# Side-chain swaps in an antibody Fv against a KdsC family phosphatase

The target is a KdsC family phosphatase from Sulfuricurvum sp., possibly a single domain of it, and the binder is an antibody Fv.

Target sequence: MIQLLILDVDGCMSEGQIIYTTEGVELKNFNVKDGFAIKEWIKLGHQAAIITGRDSSIVGHRARELDIPHLFQGVKDKQAIAMQLCAELNIAPDEVAAIGDDLNDYRLLKWVGKAYTPADGSDYVKSFAHVLKRRGGDACVREMIEEIIRENGEEELFLSRWI

Starting Fv: VH: EVQLVESGGGLVQPGGSLRLSCAASGYDFDYYAMNWVRQAPGKGLEWVGWINAYNDKITYAADFKRRFTFSLDTSKSTAYLQMNSLRAEDTAVYYCAKSFLVIPGDGNAMSVWGQGTLVTVSS VL: DIQLTQSPSSLSASVGDRVTITCSASQDDDGVFNWYQQKPGKAPKVLIYFNSHLASGVPSRFSGSGSGTDFTLTISSLQPEDFATYYCQQTNPYFSTFGQGTKVEIK

The two are predicted to dock like this:
Amino acid sequence: MIQLLILDVDGCMSEGQIIYTTEGVELKNFNVKDGFAIKEWIKLGHQAAIITGRDSSIVGHRARELDIPHLFQGVKDKQAIAMQLCAELNIAPDEVAAIGDDLNDYRLLKWVGKAYTPADGSDYVKSFAHVLKRRGGDACVREMIEEIIRENGEEELFLSRWI
Amino acid sequence: EVQLVESGGGLVQPGGSLRLSCAASGYDFDYYAMNWVRQAPGKGLEWVGWINAYNDKITYAADFKRRFTFSLDTSKSTAYLQMNSLRAEDTAVYYCAKSFLVIPGDGNAMSVWGQGTLVTVSS
Amino acid sequence: DIQLTQSPSSLSASVGDRVTITCSASQDDDGVFNWYQQKPGKAPKVLIYFNSHLASGVPSRFSGSGSGTDFTLTISSLQPEDFATYYCQQTNPYFSTFGQGTKVEIK
Repeated sequence: MIQLLILDVDGCMSEGQIIYTTEGVELKNFNVKDGFAIKEWIKLGHQAAIITGRDSSIVGHRARELDIPHLFQGVKDKQAIAMQLCAELNIAPDEVAAIGDDLNDYRLLKWVGKAYTPADGSDYVKSFAHVLKRRGGDACVREMIEEIIRENGEEELFLSRWI
Repeated sequence: EVQLVESGGGLVQPGGSLRLSCAASGYDFDYYAMNWVRQAPGKGLEWVGWINAYNDKITYAADFKRRFTFSLDTSKSTAYLQMNSLRAEDTAVYYCAKSFLVIPGDGNAMSVWGQGTLVTVSS
Repeated sequence: DIQLTQSPSSLSASVGDRVTITCSASQDDDGVFNWYQQKPGKAPKVLIYFNSHLASGVPSRFSGSGSGTDFTLTISSLQPEDFATYYCQQTNPYFSTFGQGTKVEIK
């Protein structure tokens, strides 16, 4: 049973574009469908984390508004951070699902129990990870979460809050 | 098992200095922030600041910026609190506390605490 | 410069009672709130982190909730081991602060 989601930001929660204003202010675009699914995952009593190589206050704000308590930015070795988090939470690797889109996610995705990548993820990651139908930034995170909720046998409980 | 052991407390006169140590074990020291929190006798908790071993960022509570200095010795998994120009109101039990793996300053909850070391500032 | 005010500052309760402690910030800063339990002569222990998340090993009778400037720790059915002082903490990237504490006594 999956208890922890590990989320990549650029190329998964976003389209992976680097966007600046002429004044150098960074922008990121997130998907509201992902936000809904992440919040529902947490309301089911499960854990969520963001592990990203970039350091951005925008990601900090997004994590807070989605009630994501585990945010790790500026990370060089994502698997090492995931191992530390799992030890702290007493969660085994086979209880972890992760989404990543590129080679910097490779070792983490190999280590977790269920690995996911967006439709536009790297071919190297697609060779072993579950390939989602949706692209990065286009609700692929929601697609992943709904599949996991169904596989956990929690779909009826999830839907009962809404229908 | 995660353990934090503070040491270096004691009696010091006003205007004096002390260095506290926080020896950490049972976890990978370089991935976490270390907080310092104090508690005057019969009083509540007061945050002093933190030092993040992962990115070397330091944040002090405003009242301590000029008199207190944090440092690390990662080879010994030890954090230090250097206290200068001590005053009677600095009399307190001083705790070190390991963070969760969380963003520094955003929900920096303290997952494991040491037992504390008493600092008494008195003539 | 944010002040946290806990209410009440002390309370007396019986085993089995529902206990509610509130923590109010002087300003809305998109706060992240944590809750700690401290027994006499001991270091604090984390109960709730990031507004509402239960720390590992903490009984499910403890819960945290709230939004904006007002956050609440609830003990659904007080047990003998829950008589202690409780502190809230608010934090952001530039500072952290504690409430003044709430002492929960047996009655």

H: and L: mark the binder's heavy and light chains, each numbered sequentially rather than by an antibody scheme. Residues without a prefix belong to the target.

The site runs from helical Arg64, through a loop at Pro69 and a strand carrying His70 and Phe72, to a helix bearing Gln84 and Glu88. All structures and binding outcomes here come from computation, not from experiment. Each design is built on and compared with the reference, the best design so far, initially the starting Fv.

## Design 1: H:Y32I, H:L101I, L:Y49F

The predicted annotation for H:Y32I, H:L101I and L:Y49F is affinity-reducing. In the reference, H:Tyr32 hydrogen-bonds to Gln84, H:Leu101 lies against Phe72, Gln84 and Leu85, and framework residue L:Tyr49 meets His70. Isoleucine cannot form that side-chain hydrogen bond, but the variant has no reliable modelled pose, so the cause stays open.

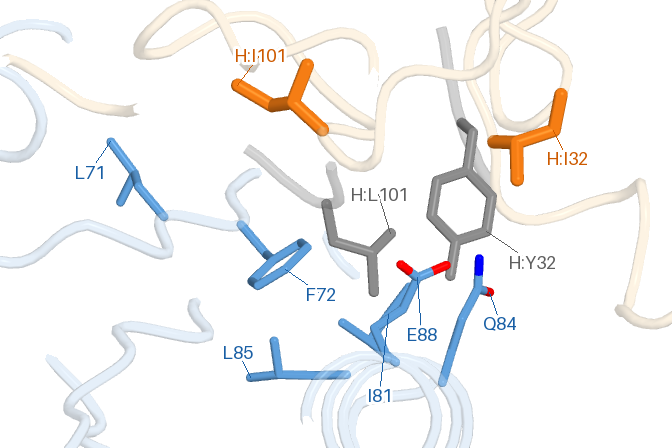
H:L101I and H:Y32I with target Phe72, Gln84 and Leu85; old side chains are gray, new ones orange and target residues blue. Each close-up shows one of several predicted models, with close polar atoms joined by dashes; some don't hold up in repeat predictions, and the text doesn't count them.

## Design 2: H:L101K, H:I103F, L:Y49I

Applied to the starting Fv, H:L101K, H:I103F and L:Y49I are predicted to be strongly detrimental to binding. Lysine puts a charge where leucine met largely nonpolar neighbours, phenylalanine enlarges a residue that only grazed Leu71 and Phe72, and L:Tyr49 loses its ring. Any of these could matter, since the pose is again uncertain.

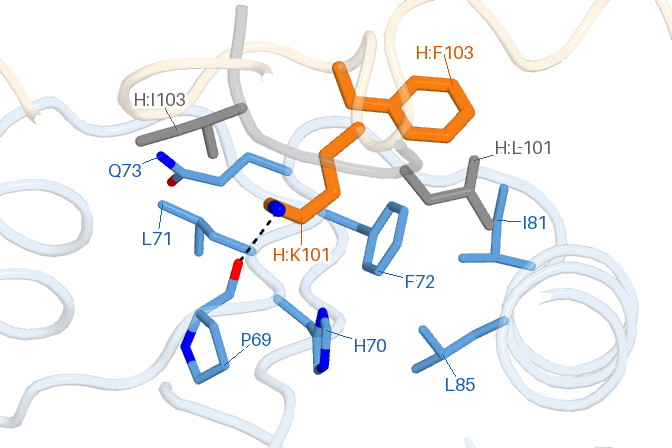
H:L101K and H:I103F with target Leu71, Phe72 and Leu85.

## Design 3: L:F50H, L:H53F, L:S56A

For L:F50H, L:H53F and L:S56A, all in CDR-L2, predicted binding is higher. L:His53 touched only Pro69, whereas L:Phe53 also reaches Ile42 and Gln47, plausibly covering more nonpolar surface. L:His50 keeps Pro69 but gives up Arg64, Asp67 and Ile68, and L:Ala56 brushes Glu88 and Leu89. All three swaps enter the reference, where L:Tyr49 now hydrogen-bonds to Gln47 and His70.

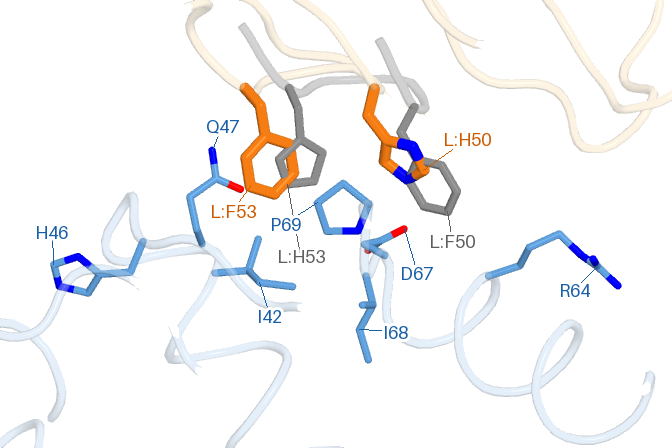
L:H53F and L:F50H with target Ile42, Gln47, Arg64 and Pro69.

## Design 4: H:S99R, H:V102F, L:Y49S

H:S99R, H:V102F and L:Y49S are annotated as strongly affinity-reducing in the prediction. Two small CDR-H3 residues that skimmed Glu88 and Phe72 become bulky, while serine is probably too short to replace the hydrogen bonds of L:Tyr49. No dependable pose emerges to distinguish crowding from lost contact.

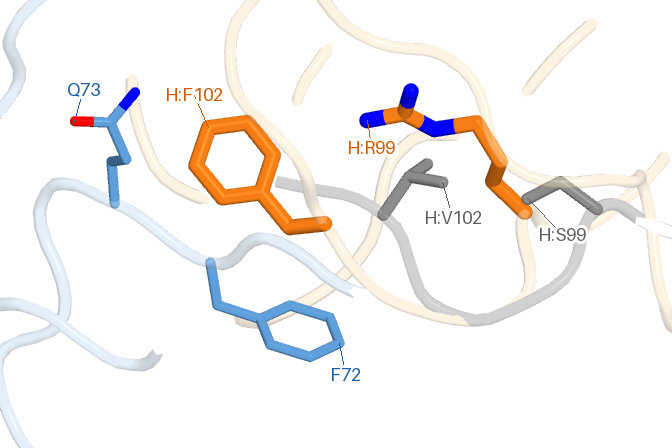
H:V102F and H:S99R with target Phe72 and Gln73.

## Design 5: H:Y32K, H:F100M, L:Y49R

Together, H:Y32K, H:F100M and L:Y49R are expected to be very harmful to binding. Rings beside Gln84, Glu88 and His70 all give way to flexible chains. Positive charge near Glu88 might seem attractive, but the complex cannot be modelled with confidence, and losing the shape of those rings may cost more.

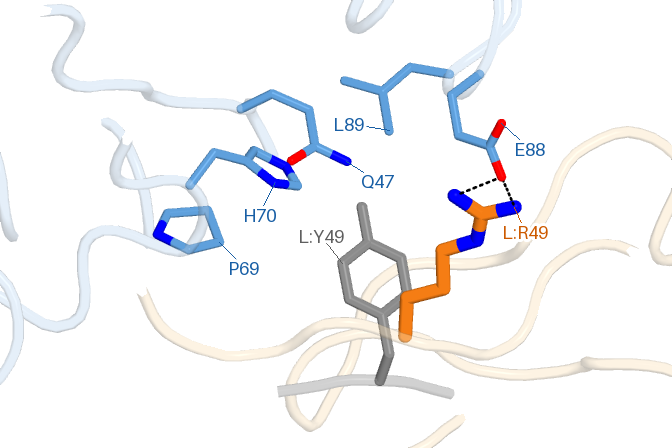
L:Y49R with target Gln47, His70 and Glu88.

## Design 6: H:Y27F, H:D56G, H:L101N

With H:Y27F, H:D56G and H:L101N, computed binding rises. The pose shifts, and H:Asn101 trades leucine's contacts with the Gln84 helix for light ones along Pro69 to Phe72. H:Phe27 grazes Gln84, and H:Gly56 stays out of contact.

The gain may come from CDR-H1 settling differently: the H:Asp28 backbone hydrogen-bonds to Gln84, H:Tyr31 moves from Gln84 to Val75, and H:Tyr32 meets Phe72. All three swaps are carried forward.

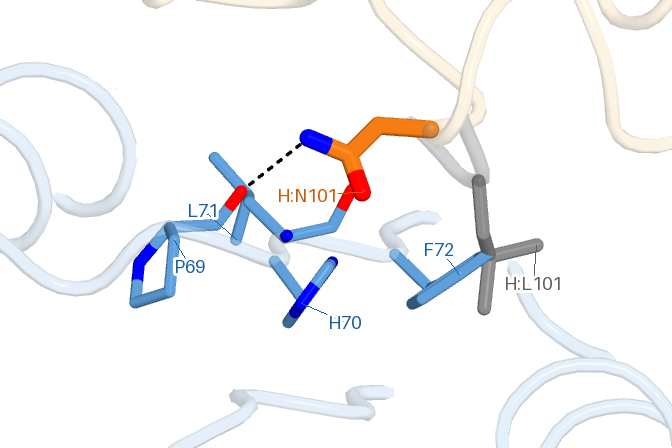
H:L101N with target Pro69 to Phe72, the old binder overlaid on the new pose.

## Design 7: H:Y32H, H:G105Y, L:F53L

The prediction labels H:Y32H, H:G105Y and L:F53L strongly affinity-reducing. H:Tyr105 gains Gly60, Leu71 and a hydrogen bond to the Ser57 backbone. However, H:His32 loses tyrosine's contact with Phe72 and hydrogen bond to Gln84, and L:Leu53 retains only Pro69. The pose shifts and the H:Asp28 backbone bond disappears, so the new contacts apparently fail to repay the losses.

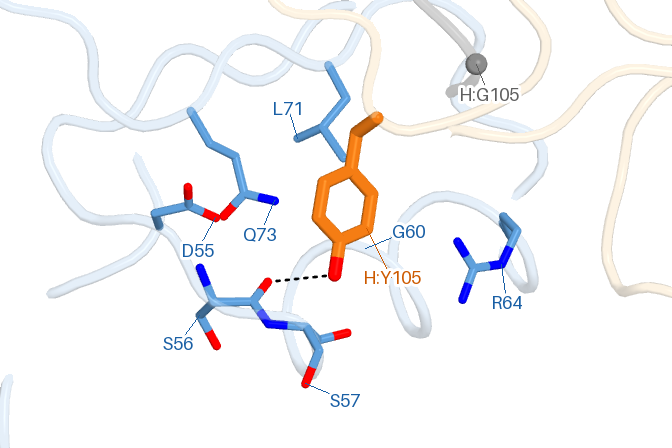
H:G105Y with target Ser57, Gly60 and Leu71, the old binder overlaid on the new pose.

## Design 8: H:D28I, H:P104Y, H:G105D, L:V32I

Applied to the reference, H:D28I, H:P104Y, H:G105D and L:V32I are predicted to benefit binding. H:Ile28 keeps the backbone bond to Gln84 and adds nonpolar bulk against Ala80 and Gln84. H:Tyr104 covers Ser57, Gly60 and Leu71, where proline made no lasting contact; glycine's lack of a side chain plausibly leaves room for a ring. H:Asn101 also gains a hydrogen bond to His70.

H:Asp105 and L:Ile32 make no stable contact. All four swaps join the reference, with their separate contributions unknown.

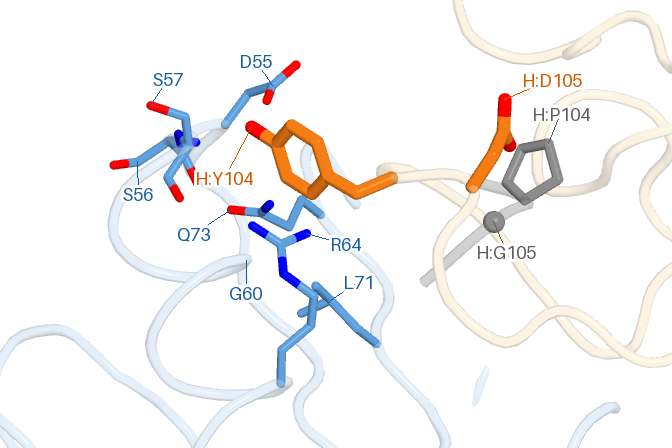
H:P104Y and H:G105D with target Ser57, Gly60 and Leu71, the old binder overlaid on the new pose.

## Design 9: H:D30S, H:I103L, H:N108P

For H:D30S, H:I103L and H:N108P, predicted binding is about steady. H:Asp30 and H:Asn108 have no persistent target contact, nor do their replacements. H:Leu103 loses isoleucine's contact with Gln73, which therefore seems dispensable. The reference is unchanged.

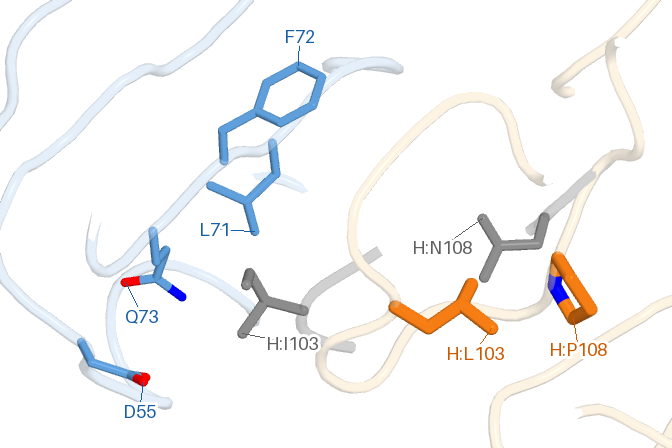
H:I103L and H:N108P with target Leu71, Phe72 and Gln73.

## Design 10: H:Y32N, H:Y104T, L:F53D

The computed annotation for H:Y32N, H:Y104T and L:F53D is strongly affinity-reducing. Three rings become short polar side chains, leaving H:Asn32 only grazing Gln84, H:Thr104 Leu71 and L:Asp53 Pro69. H:Tyr31 also leaves Val75, and H:Ser111 loses a hydrogen bond to Glu88. The small residues probably cannot span the surfaces that the rings covered.

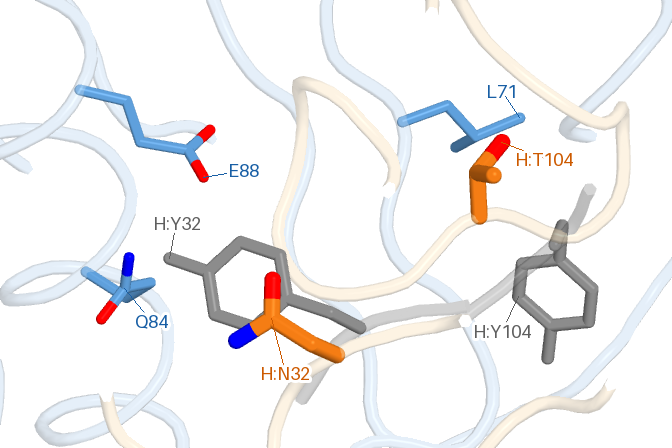
H:Y104T and H:Y32N with target Leu71, Gln84 and Glu88, the old binder overlaid on the new pose.

## Design 11: H:I28T, H:K98T, H:N101V, L:F53W

In combination, H:I28T, H:K98T, H:N101V and L:F53W are predicted to damage binding severely. H:Thr28 leaves Ala80 and Gln84, H:Thr98 cannot keep lysine's salt bridge to Glu88, and H:Val101 loses asparagine's hydrogen bonds to His70 and the Leu71 backbone. L:Trp53 adds His46 and the shifted pose brings other contacts, but these seem a poor exchange for the polar anchors.

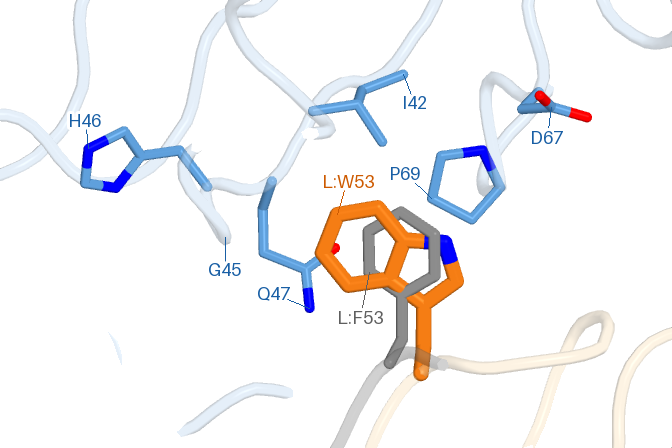
L:F53W with target Ile42, His46, Gln47 and Pro69.

## Design 12: H:F27Y, H:I103F, H:Y104G, L:Y49V

With H:F27Y, H:I103F, H:Y104G and L:Y49V, modelled binding is much lower. H:Tyr27 grazes Gln84 as phenylalanine did, and H:Phe103 gains Phe72 and a main-chain hydrogen bond with Leu71. The likelier costs are H:Gly104, which vacates Ser57, Gly60 and Leu71, and L:Val49, which loses Gln47 and His70.

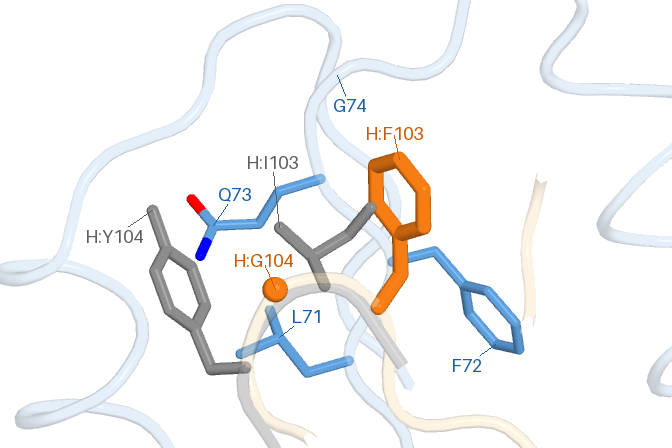
H:Y104G and H:I103F with target Leu71 to Gly74, the old binder overlaid on the new pose.

## Design 13: H:S99N, H:N101Y, H:D106E, H:S111T

H:S99N, H:N101Y, H:D106E and H:S111T are computed to be strongly affinity-reducing. H:Asn99 loses a faint touch on Glu88, and H:Tyr101 keeps none of asparagine's contacts with the strand. H:Glu106 loses the salt bridge to Arg64, and H:Thr111 the hydrogen bond to Glu88. These last two swaps preserve the functional group, suggesting that its placement matters too.

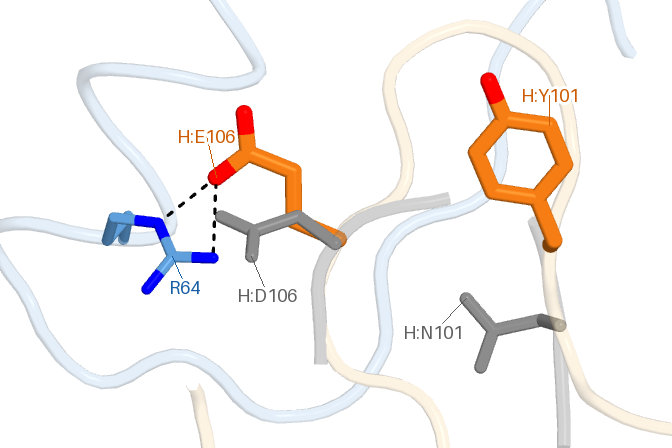
H:N101Y and H:D106E with target Arg64, the old binder overlaid on the new pose.

## Design 14: H:Y54R, H:K98E, H:S111H

Introducing H:Y54R, H:K98E and H:S111H is predicted to be highly detrimental to binding. H:Glu98 replaces the salt bridge with a like charge beside Glu88, probably repelling it, and H:His111 loses serine's bond to the same residue. H:Arg54 exchanges tyrosine's hydrogen bond to Asp55 for one to the Gly74 backbone. The bonds from H:Ile28 to Gln84 and H:Asn101 to His70 also vanish.

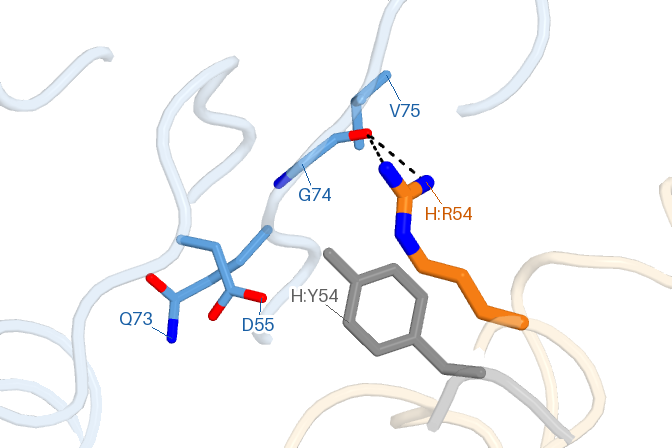
H:Y54R with target Asp55 and Gly74.

## Design 15: H:Y31K, H:Y54E, L:F53Y

For H:Y31K, H:Y54E and L:F53Y, expected binding is lower. H:Lys31 keeps Ile81 and bonds to the Gly74 backbone but loses Val75. L:Tyr53 preserves phenylalanine's contacts and adds a hydrogen bond to the Asp67 backbone. H:Glu54 is a plausible liability, placing a negative charge beside Asp55.

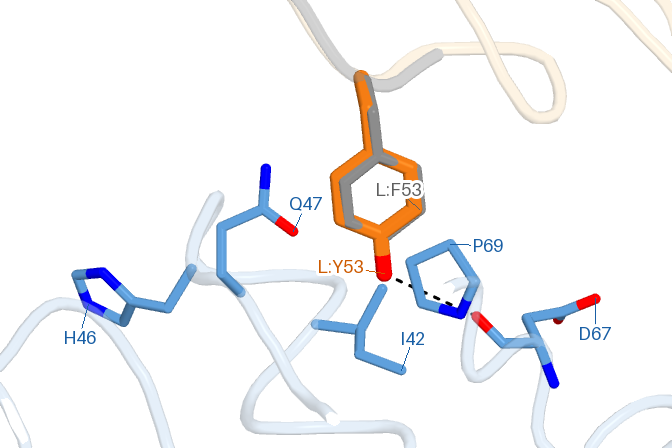
L:F53Y with target Ile42, Gln47, Asp67 and Pro69.

## Design 16: H:F100L, H:I103L, L:H50F, L:T91V

The predicted annotation for H:F100L, H:I103L, L:H50F and L:T91V is roughly affinity-neutral. H:Leu100 still meets His70 and Glu88, so a ring seems unnecessary there. H:Leu103 exchanges Gln73 for Leu71, L:Phe50 adds Asp67 and Ile68, and L:Val91 stays clear of the target. The extra contacts bring no evident gain, and the reference stands.

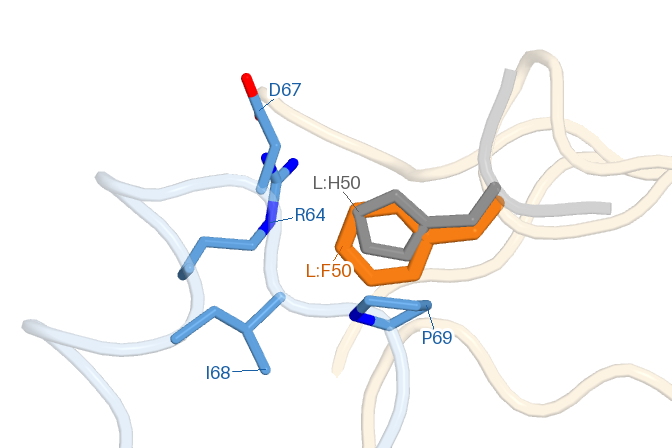
L:H50F with target Arg64, Asp67, Ile68 and Pro69.

## The resulting Fv

Design 8 is the best overall, combining its own swaps with those of designs 3 and 6. It is predicted to bind far better than the start, with a confidently modelled interface.

Final Fv: VH: EVQLVESGGGLVQPGGSLRLSCAASGFIFDYYAMNWVRQAPGKGLEWVGWINAYNGKITYAADFKRRFTFSLDTSKSTAYLQMNSLRAEDTAVYYCAKSFNVIYDDGNAMSVWGQGTLVTVSS VL: DIQLTQSPSSLSASVGDRVTITCSASQDDDGIFNWYQQKPGKAPKVLIYHNSFLAAGVPSRFSGSGSGTDFTLTISSLQPEDFATYYCQQTNPYFSTFGQGTKVEIK

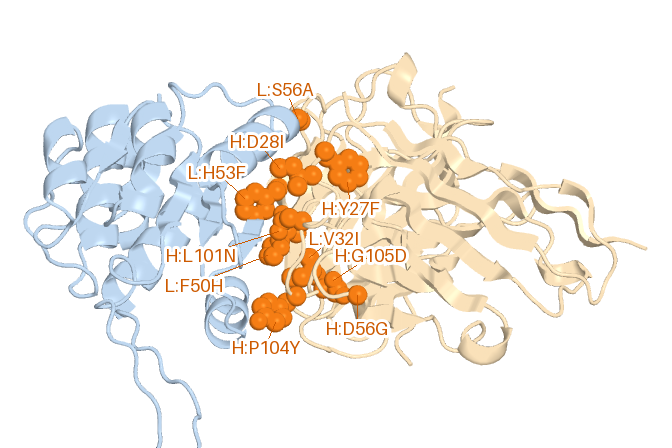
The final complex, with the target pale blue, the binder pale orange and side chains that differ from the start as orange spheres.

## What this target wants

The predictions favor rings at separate patches: H:Tyr32 at Phe72 and Gln84, H:Tyr104 over Ser57, Gly60 and Leu71, L:Tyr49 at Gln47 and His70, and L:Phe53 across Ile42, Gln47 and Pro69. H:Tyr31 and H:Ile28 add nonpolar contact around Val75, Ala80 and Ile81.

They also favor well-placed polar partners: H:Lys98 and H:Ser111 for Glu88, H:Asp106 for Arg64, H:Tyr54 for Asp55, and a small amide, H:Asn101, for His70 and the Leu71 backbone. Leucine appears tolerated at H:100 and H:103, and either histidine or phenylalanine at L:50.

The predictions disfavor replacing H:Tyr32 or L:Tyr49, shrinking H:Tyr104 or L:Phe53, altering the reach of the polar partners, and placing acids beside Asp55 or Glu88. Since every design changes several residues at once, these preferences are inferences from the combinations and their contacts.